# Designing a nanobody against a putative antibiotic synthesis protein

The target is a putative antibiotic synthesis protein from Sodalis praecaptivus, or possibly one domain of it. The site of interest is largely helical, with adjoining loop and strand residues.

Target sequence: MTADYIRKLIYKIACDTTGEAVEMINASGRLTIPARDAIEFMVRLEALLDCSLGWTRYQPLTISVDELTDIVHRAYHARASAGKAFFSYHP

Starting nanobody (VHH): QVQLQESGGGSVQPGGSLTLSCAASGYTFSELYRGWFRQAPGKENEGVAAISTDGGETTYADSVKGRFTISRDNAKDTVYLRMNSLKPEDTAIYYCASLVYNSETGEDEMYWGQGTQVTVSS

Modelled complex:
Amino acid sequence: MTADYIRKLIYKIACDTTGEAVEMINASGRLTIPARDAIEFMVRLEALLDCSLGWTRYQPLTISVDELTDIVHRAYHARASAGKAFFSYHP
Amino acid sequence: QVQLQESGGGSVQPGGSLTLSCAASGYTFSELYRGWFRQAPGKENEGVAAISTDGGETTYADSVKGRFTISRDNAKDTVYLRMNSLKPEDTAIYYCASLVYNSETGEDEMYWGQGTQVTVSS
């Protein structure tokens, strides 16, 4: 799962969920998704990635596409090894 | 920024059970793991249990395997530690911790709760 693939999924789902044109989102580089659509957006993203991001809040989603892509990419690829890293952290 | 609040600590007799809770507020998408560390008097912090954000991966310290169970309820942004068959050696302050990816720095950061006391004595 590459960052480029994740970015393309984010654009596609955002357009499908909000009805906005890809060109409008691409011009700003930001997602602004009303609360009523944000849950559907996240559910669809998680289903396609087969990866839970834990989004259950009824609130708007306002974030740059690049930032969301980085977060999803990190969460998707680090799951298998991050448990060991968690116990390695020292106060 | 993420804030963590532990609850459920207390005193029990050996062999007893407790369940700790760790509720998050100010949460972002970037949490990778949430879990528990503990510090007994005069000892260093040790990891106890960890669970991935989706709940699909869990990790336990050897000293608690088979006795402790970590779980999460993402609808409530809360992680639980069910502690069974408690021993005096489990007496400690238990800290919730959250491993969060910071997309601005590209580094993982650890956030800590304030701690809750668990005491196992007869």
């Amino acid at each position: 799962m590459t960052a480029d693939y994740i970015r393309k999924l984010i654009y596609k789902i955002a357009c499908d969920t909000t009805g906005e044109a890809v060109e409008m989102i691409n011009a700003s580089g930001r997602l602004t998704i009303p609360a009523r659509d944000a849950i559907e957006f996240m559910v669809r993203l998680e289903a396609l990635l087969d990866c839970s991001l834990g989004w259950t809040r009824y609130q708007p989603l306002t974030i740059s596409v690049d930032e969301l892509t980085d977060i999803v990419h990190r969460a998707y690829h680090a799951r298998a090894s991050a448990g060991k890293a968690f116990f390695s952290y020292h106060p | 920024q993420v804030q963590l609040q532990e609850s459920g600590g207390g005193s029990v007799q050996p062999g007893g059970s407790l369940t700790l809770s760790c509720a998050a507020s100010g949460y972002t998408f970037s949490e990778l793991y949430r879990g528990w560390f503990r510090q007994a008097p005069g000892k260093e912090n040790e990891g106890v249990a960890a669970i991935s954000t989706d709940g699909g991966e869990t990790t336990y310290a050897d000293s608690v395997k088979g006795r402790f169970t970590i779980s999460r309820d993402n609808a409530k942004d809360t992680v639980y530690l069910r502690m069974n068959s408690l021993k005096p050696e489990d007496t400690a302050i238990y800290y919730c911790a959250s491993l969060v990816y910071n997309s601005e720095t590209g580094e993982d950061e650890m956030y800590w709760g304030q701690g809750t006391q668990v005491t196992v004595s007869s």

Numbering is sequential along each chain, with no antibody scheme applied. Every structure here, and every gain, loss or tie, is a computed estimate rather than a measurement. Each trial is made on the parent sequence, meaning the best design so far, and compared with it. Substitutions are always in the binder, and target residues are labelled as such.

## Trial 1: phenylalanine in place of Tyr27

Predicted affinity stays about the same. This CDR1 substitution removes a hydroxyl and keeps the ring. Neither version settles into a reliable position on the target, so there are no contacts to compare, and the parent sequence stands.

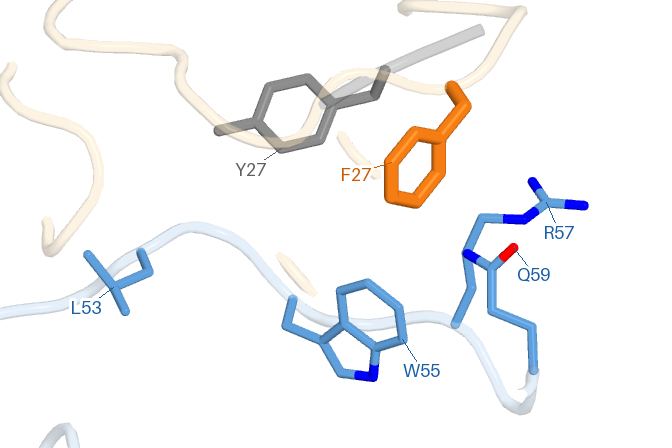
Phenylalanine in place of Tyr27 near target Leu53, Trp55, Arg57 and Gln59, with the old side chain gray, the new one orange and target residues blue. These views use one predicted model apiece and draw its polar contacts as dashes; a bond that most other predictions lack is treated as absent in the text.

## Trial 2: tryptophan in place of Tyr27

The modelled interaction is essentially unchanged. The larger ring rests against target Gly54, where tyrosine has no dependable placement, but that contact brings no clear benefit. Tyr27 stays.

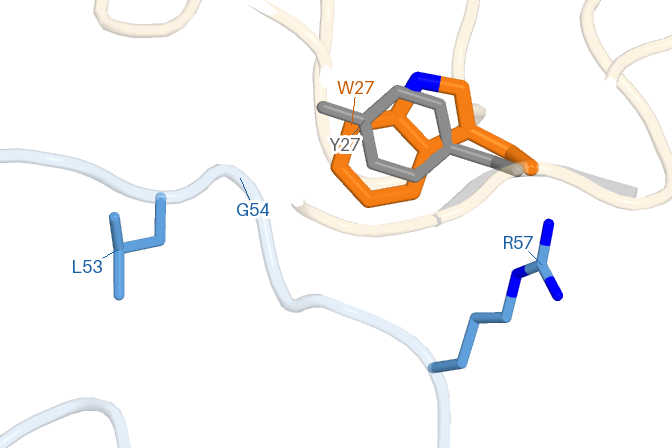
Tryptophan in place of Tyr27, with target Leu53, Gly54 and Arg57.

## Trial 3: phenylalanine in place of Leu32, glycine in place of Ala97, arginine in place of Leu99

This variant is predicted to bind worse and is dropped. CDR1 gains bulk, while CDR3 gains flexibility and a positive charge. Neither complex is placed with confidence, so contacts cannot explain the loss.

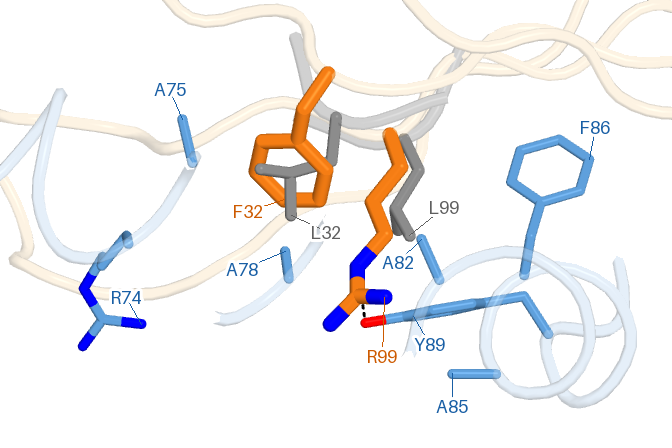
Arginine in place of Leu99 and phenylalanine in place of Leu32, with target Arg74, Ala78, Ala82 and Phe86.

## Trial 4: tyrosine in place of Glu57, tryptophan in place of Ala97 and of Tyr101

Predicted affinity falls. Adding aromatic surface to CDR2 and CDR3 leaves the docking uncertain, with no contacts to assign blame. All three substitutions are discarded.

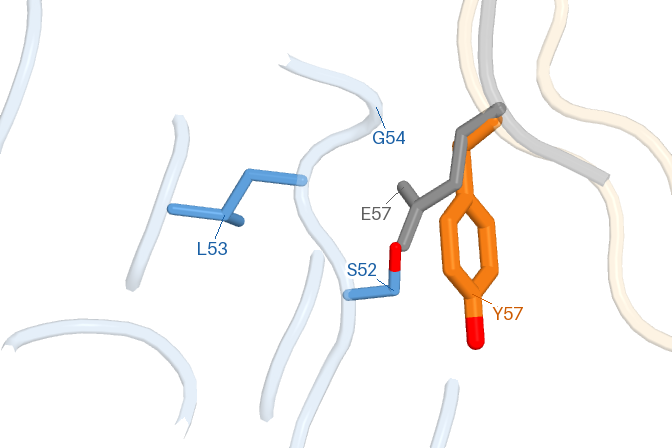
Tyrosine in place of Glu57 near target Ser52, Leu53 and Gly54, with the old binder laid onto the new pose.

## Trial 5: glycine in place of Leu32, phenylalanine in place of Leu99, serine in place of Tyr101

The modelled interaction gets weaker. Side chains shrink at positions 32 and 101 and grow at 99, but the binding mode remains unresolved and offers no explanation. The starting design remains the parent sequence.

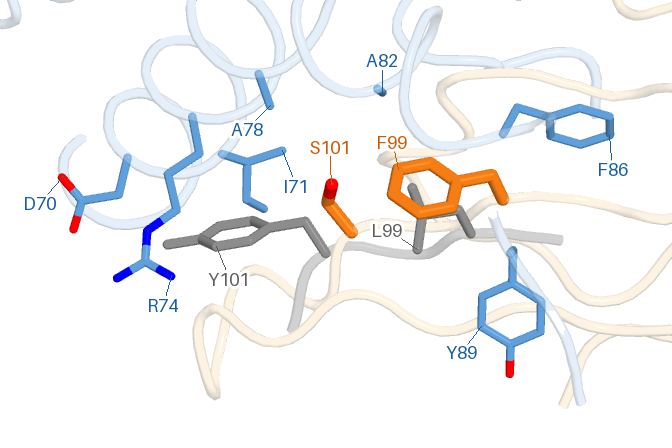
Phenylalanine in place of Leu99 and serine in place of Tyr101, with target Asp70, Ile71, Arg74 and Phe86.

## Trial 6: alanine in place of Asp54

This design is predicted to bind far better. A defined complex now appears, with Ala54 of CDR2 nestled against target Leu53 and Ala75. Aspartate is costly to strip of water, whereas a methyl group sits easily beside such nonpolar neighbours. A small, uncharged residue probably lets this loop approach closely. Ala54 joins the parent sequence.

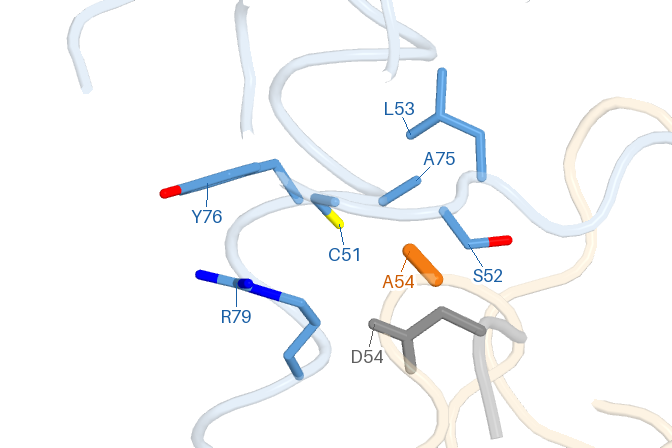
Alanine in place of Asp54, with target Ser52, Leu53, Ala75 and Arg79.

## Trial 7: glycine in place of Ser30, alanine in place of Tyr33, glutamate in place of Gly55, tryptophan in place of Thr59

Predicted affinity rises. In CDR1, Gly30 only grazes target Trp55 and Ile71, as serine does. Tyr33 lies along the target helix from Ala78 to Phe86, hydrogen bonding to Ser81 and the Ala78 backbone. Ala33 gives up those bonds and keeps just target Ala82 and Phe86.

In CDR2, Glu55 retains the backbone pairing with target Ser52, adds another hydrogen bond to that backbone, and lies against target Cys51 and Arg79. Trp59 trades threonine's hydrogen bond to target Gly83 for broader coverage of target Ala82, Gly83 and Phe87. The added CDR2 contact may drive the gain, but no substitution is isolated. All four are carried forward.

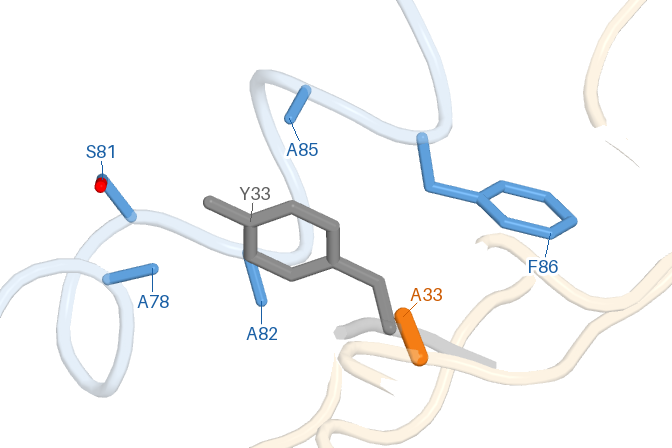
Alanine in place of Tyr33, with target Ala78, Ser81, Ala82, Ala85 and Phe86.

## Trial 8: isoleucine in place of Leu99, serine in place of Asp108, aspartate in place of Glu109

By the model, this CDR3 variant is far less likely to bind. In the parent sequence, Leu99 meets target Ala85, Phe86 and Tyr89, Asp108 forms a salt bridge with target Arg74, and Glu109 brushes target Tyr89. The variant no longer docks reliably and is rejected. Serine cannot supply the charge pair, and isoleucine's branching may spoil the hydrophobic fit.

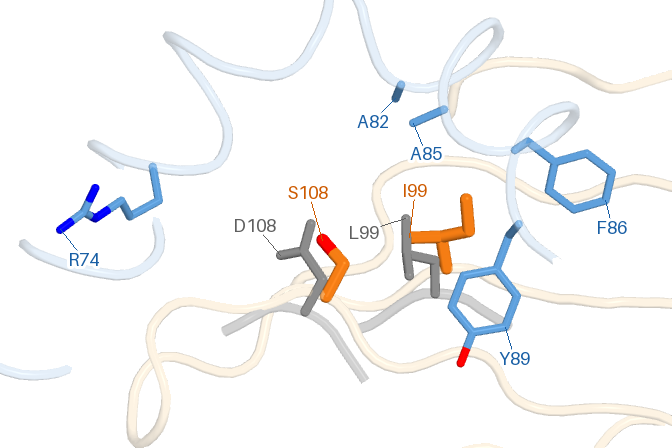
Isoleucine in place of Leu99 and serine in place of Asp108, with target Arg74, Ala85, Phe86 and Tyr89.

## Trial 9: alanine in place of Gly26, valine in place of Leu32, serine in place of Ala50

The modelled interaction gets much weaker. In CDR1, Ala26 gains only a glancing contact with target Arg57, and Val32 touches target Ala82 instead of leucine's partners, target Arg74 and Ala75. In CDR2, Ser50 hydrogen bonds to the target Gly83 backbone and keeps target Phe86 but loses Phe87. The new polar contact may be a poor trade for nonpolar fit. None is kept.

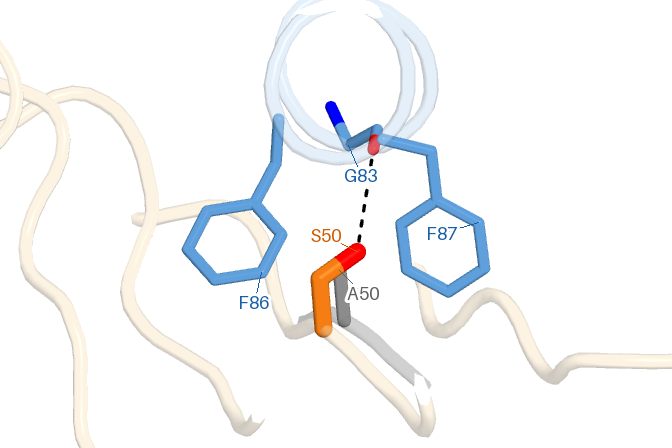
Serine in place of Ala50, with target Gly83, Phe86 and Phe87.

## Trial 10: serine in place of Tyr27, histidine in place of Phe29, aspartate in place of Glu55

Predicted affinity drops sharply. Ser27 loses tyrosine's faint contact with target Gln59. The more polar His29 keeps target Trp55 but loses Leu61. Asp55, a carbon shorter than glutamate, scarcely reaches target Arg79 and loses target Cys51 and Ser52. Both CDR1 and CDR2 appear to loosen their hold, and the parent sequence is retained.

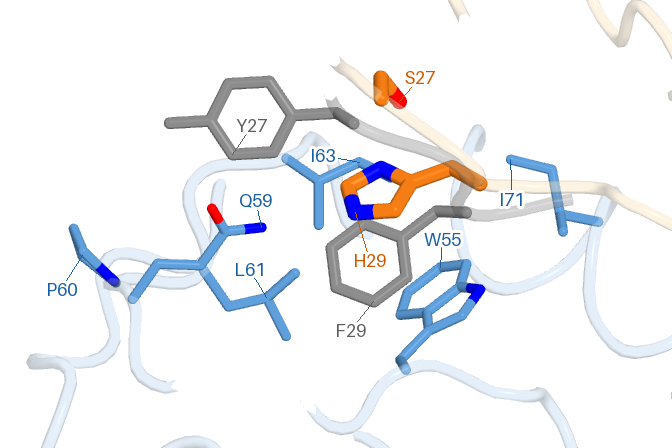
Histidine in place of Phe29 and serine in place of Tyr27, with target Trp55, Gln59, Leu61 and Ile63.

## Trial 11: tyrosine in place of Ala33, aspartate in place of Ala54, glycine in place of Glu55, threonine in place of Trp59

Restoring these starting residues gives a design predicted to bind far worse. Tyr33 adds a hydrogen bond to the target Gly83 backbone, but CDR2 gives up a lot. Position 54 moves from target Arg79 to Ser52, Gly55 makes no lasting contact, and Thr59 keeps only target Phe87. This agrees with the earlier gains without separating their causes, and the reversions are discarded.

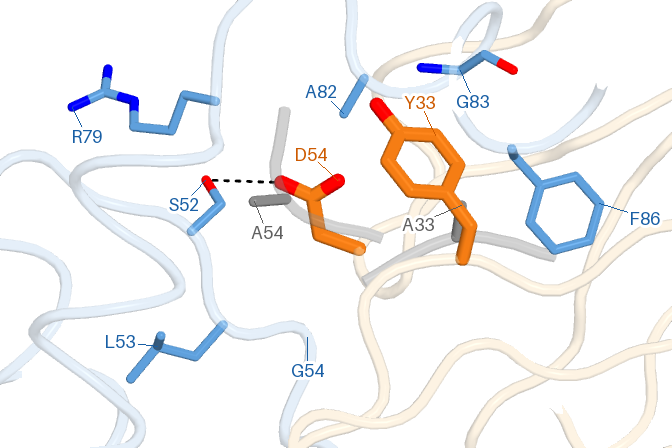
Tyrosine in place of Ala33 and aspartate in place of Ala54, with target Ser52, Arg79, Ala82, Gly83 and Phe86.

## Trial 12: isoleucine in place of Thr28 and of Thr53, threonine in place of Val100

The modelled interaction gets stronger, though direct contacts explain little. Positions 28 in CDR1 and 100 in CDR3 have no steady target partner before or after. In CDR2, Thr53 rests on target Gly54, while Ile53 merely skims target Ser52, Leu53 and Gly54.

The benefit may come from how the loops settle. Binder Tyr27 now hydrogen bonds to the target Leu53 backbone and covers target Gly54, and binder Phe29 reaches target Ile63. An unfavourable approach between binder Arg34 and target Arg57 also disappears, although it does so in several losing variants too. All three substitutions enter the parent sequence.

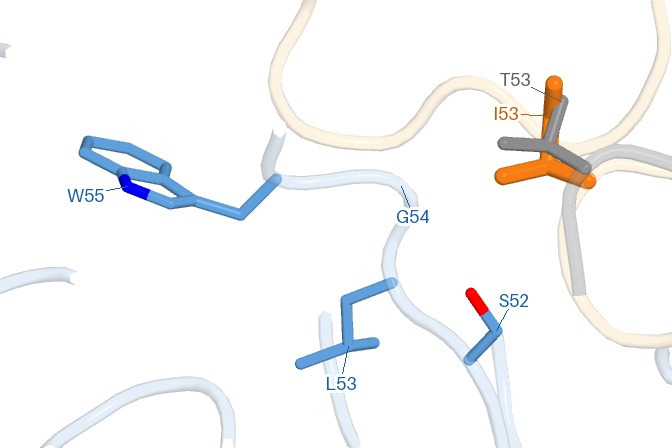
Isoleucine in place of Thr53, with target Ser52, Leu53, Gly54 and Trp55.

## Trial 13: valine in place of Ala33

Predicted affinity falls. Valine touches the same target residues as alanine, Ala82 and Phe86, while binder Ala54 loses target Arg79. The extra bulk probably holds the binder slightly off the helix, which also fits tyrosine's presence in weaker designs. Ala33 stays.

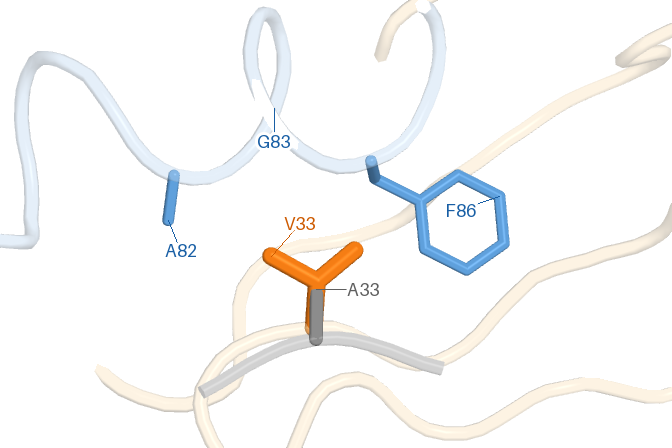
Valine in place of Ala33, with target Ala82, Gly83 and Phe86.

## Trial 14: leucine in place of Tyr27, tyrosine in place of Ala50 and of Trp59

This combination is much less likely to bind, by the model. Leu27 keeps target Trp55 but loses Leu53 and Gly54, including the hydrogen bond. Tyr50 reaches beyond target Phe86 to Phe87 and hydrogen bonds to the target Gly83 and Lys84 backbones. However, Tyr59 only grazes target Ala80 and Phe87, where tryptophan covers target Gly83, Lys84 and Phe87. Tyr50 may be crowding its neighbour out. The set is rejected.

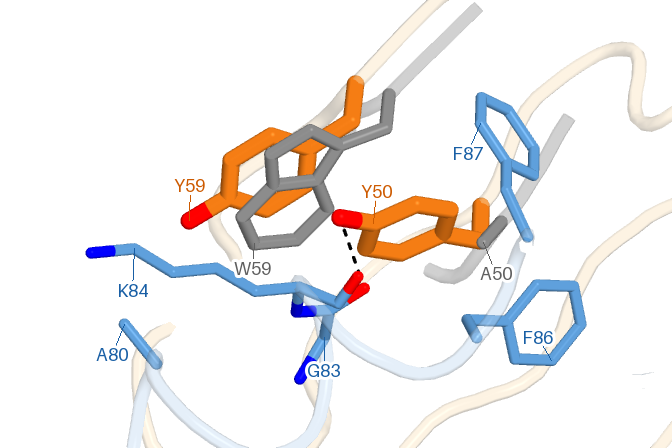
Tyrosine in place of Ala50 and of Trp59, with target Gly83, Lys84, Phe86 and Phe87.

## Trial 15: phenylalanine in place of Leu32 and of Leu99, leucine in place of Ala54, histidine in place of Ser103

Predicted affinity falls steeply. Phe32 leaves target Ala75 and Ala78 for Arg74. Leu54 touches target Leu53 and Ala75 but loses target Arg79 and the backbone pairing with target Ser52. Phe99 keeps leucine's partners, while His103 adds target Glu67 and a hydrogen bond to target Asp70. Bulk at 32 and 54 plausibly disturbs a close fit, and nothing is carried forward.

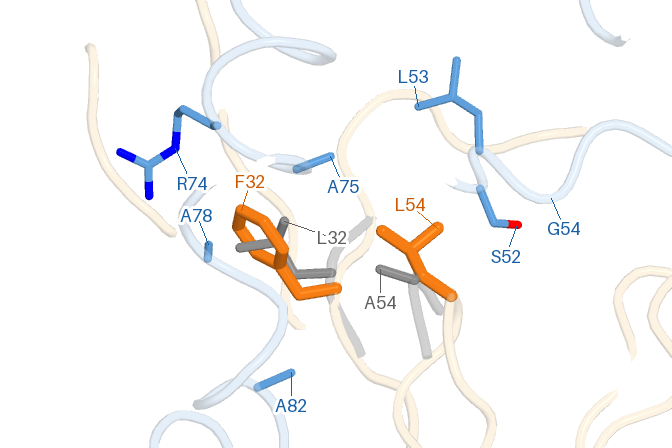
Leucine in place of Ala54 and phenylalanine in place of Leu32, with target Ser52, Leu53, Arg74, Ala75 and Ala78.

## Trial 16: valine in place of Ala33, threonine in place of Ile53, glutamate in place of Ala54

The variant is predicted to bind far worse and is set aside. Val33, already unfavourable alone, keeps alanine's contacts, and Thr53 rests on target Leu53. Glu54 forms a salt bridge with target Arg79, but its backbone no longer pairs with target Ser52, and binder Glu55 loses that arginine. The adjacent glutamates may simply compete for one partner.

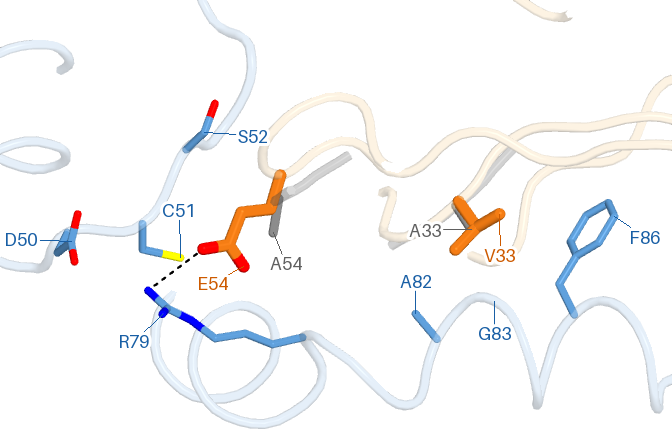
Glutamate in place of Ala54 and valine in place of Ala33, with target Ser52, Arg79, Ala82 and Phe86.

## Trial 17: serine in place of Gly26, proline in place of Gly35 and of Ser103, glutamate in place of Tyr101

The modelled interaction weakens greatly, and the binder's placement becomes uncertain. In the parent sequence, the glycines lightly touch target Arg57 and Phe86, and Ser103 meets target Asp70. Tyr101 hydrogen bonds to that aspartate and lies over target Ile71 and Arg74. Glutamate removes the ring and could repel target Asp70, while the prolines may strain the backbone. None is adopted.

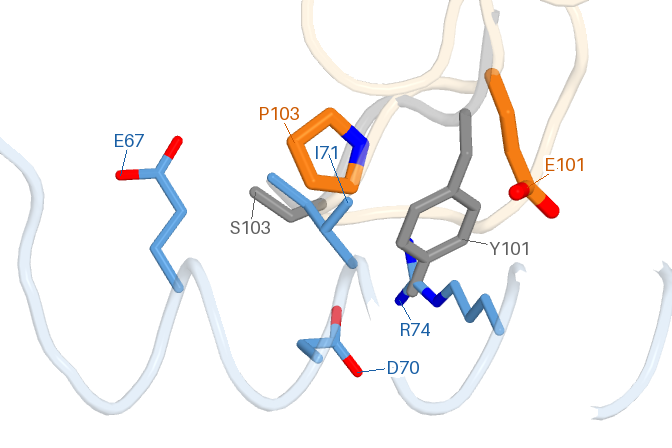
Glutamate in place of Tyr101 and proline in place of Ser103, with target Glu67, Asp70, Ile71 and Arg74.

## Trial 18: phenylalanine in place of Leu32 and of Ala97, asparagine in place of Ser103

By the model, binding becomes far less likely. In the parent sequence, Leu32 fits against target Ala75 and Ala78, Ala97 against target Phe86, and Ser103 against target Asp70. The variant has no trustworthy docking and is dropped. Its new rings may be too large for these spaces, though neither is tested alone.

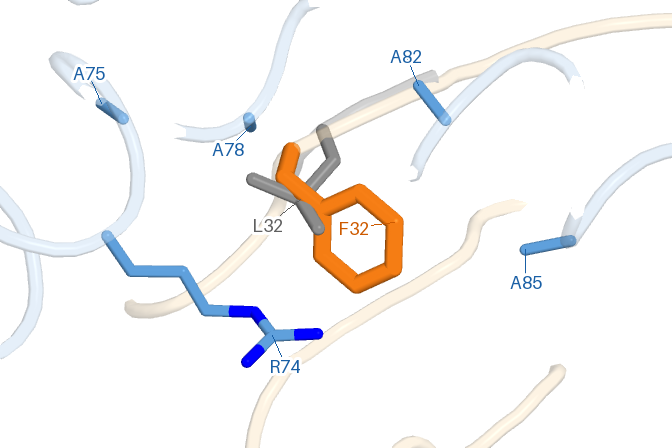
Phenylalanine in place of Leu32, with target Arg74, Ala75, Ala78 and Ala82.

## The final design and what this target wants

The best design comes from trial 12. It has a confidently modelled interface and is predicted to bind far better than the start, from which it differs by Ile28, Gly30, Ala33, Ile53, Ala54, Glu55, Trp59 and Thr100.

Final sequence: QVQLQESGGGSVQPGGSLTLSCAASGYIFGELARGWFRQAPGKENEGVAAISIAEGETWYADSVKGRFTISRDNAKDTVYLRMNSLKPEDTAIYYCASLTYNSETGEDEMYWGQGTQVTVSS

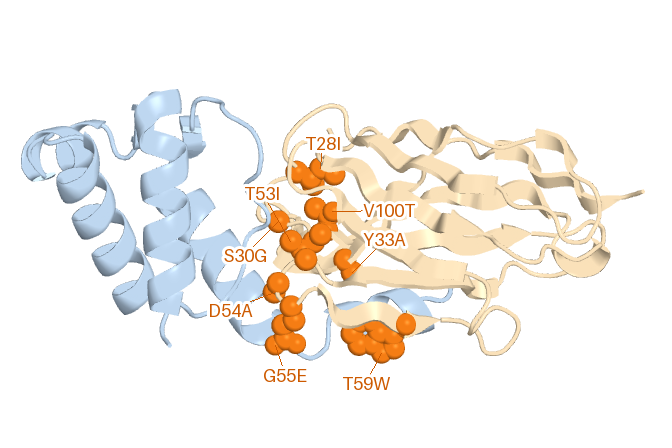
The final complex, with the target pale blue, the binder pale orange and side chains that differ from the start as orange spheres.

The predictions favor small residues where the binder comes closest. The best evidence comes from single substitutions: alanine beats aspartate at 54, beside target Ser52 and Arg79, and beats valine at 33, against target Ala82 and Phe86. The remaining preferences rest on grouped substitutions and modelled contacts, so they are less certain.

Target Phe86 is the hydrophobic hub, surrounded by binder Ala33, Phe37, Ala50, Ala97, Leu99 and Met110. Leucine suits position 32, over target Ala75 and Ala78. Aromatic rings suit the more outlying patches: Tyr27 and Phe29 around target Trp55, Trp59 on target Phe87, Tyr101 across target Asp70, Ile71 and Arg74, and framework Trp112 on target Tyr89.

Acidic side chains are favored where they reach the target's arginines. Binder Asp108 forms a salt bridge with target Arg74, framework Asp77 forms one with target Arg57, and Glu55 lies along target Arg79.

The predictions argue against extra bulk at 32, 33, 50, 54 and 97, an acid at 54, and removing the rings at 27, 29 and 101. Several losing variants gain a hydrogen bond or salt bridge, so a new polar contact looks worthwhile only if the close fit around it survives.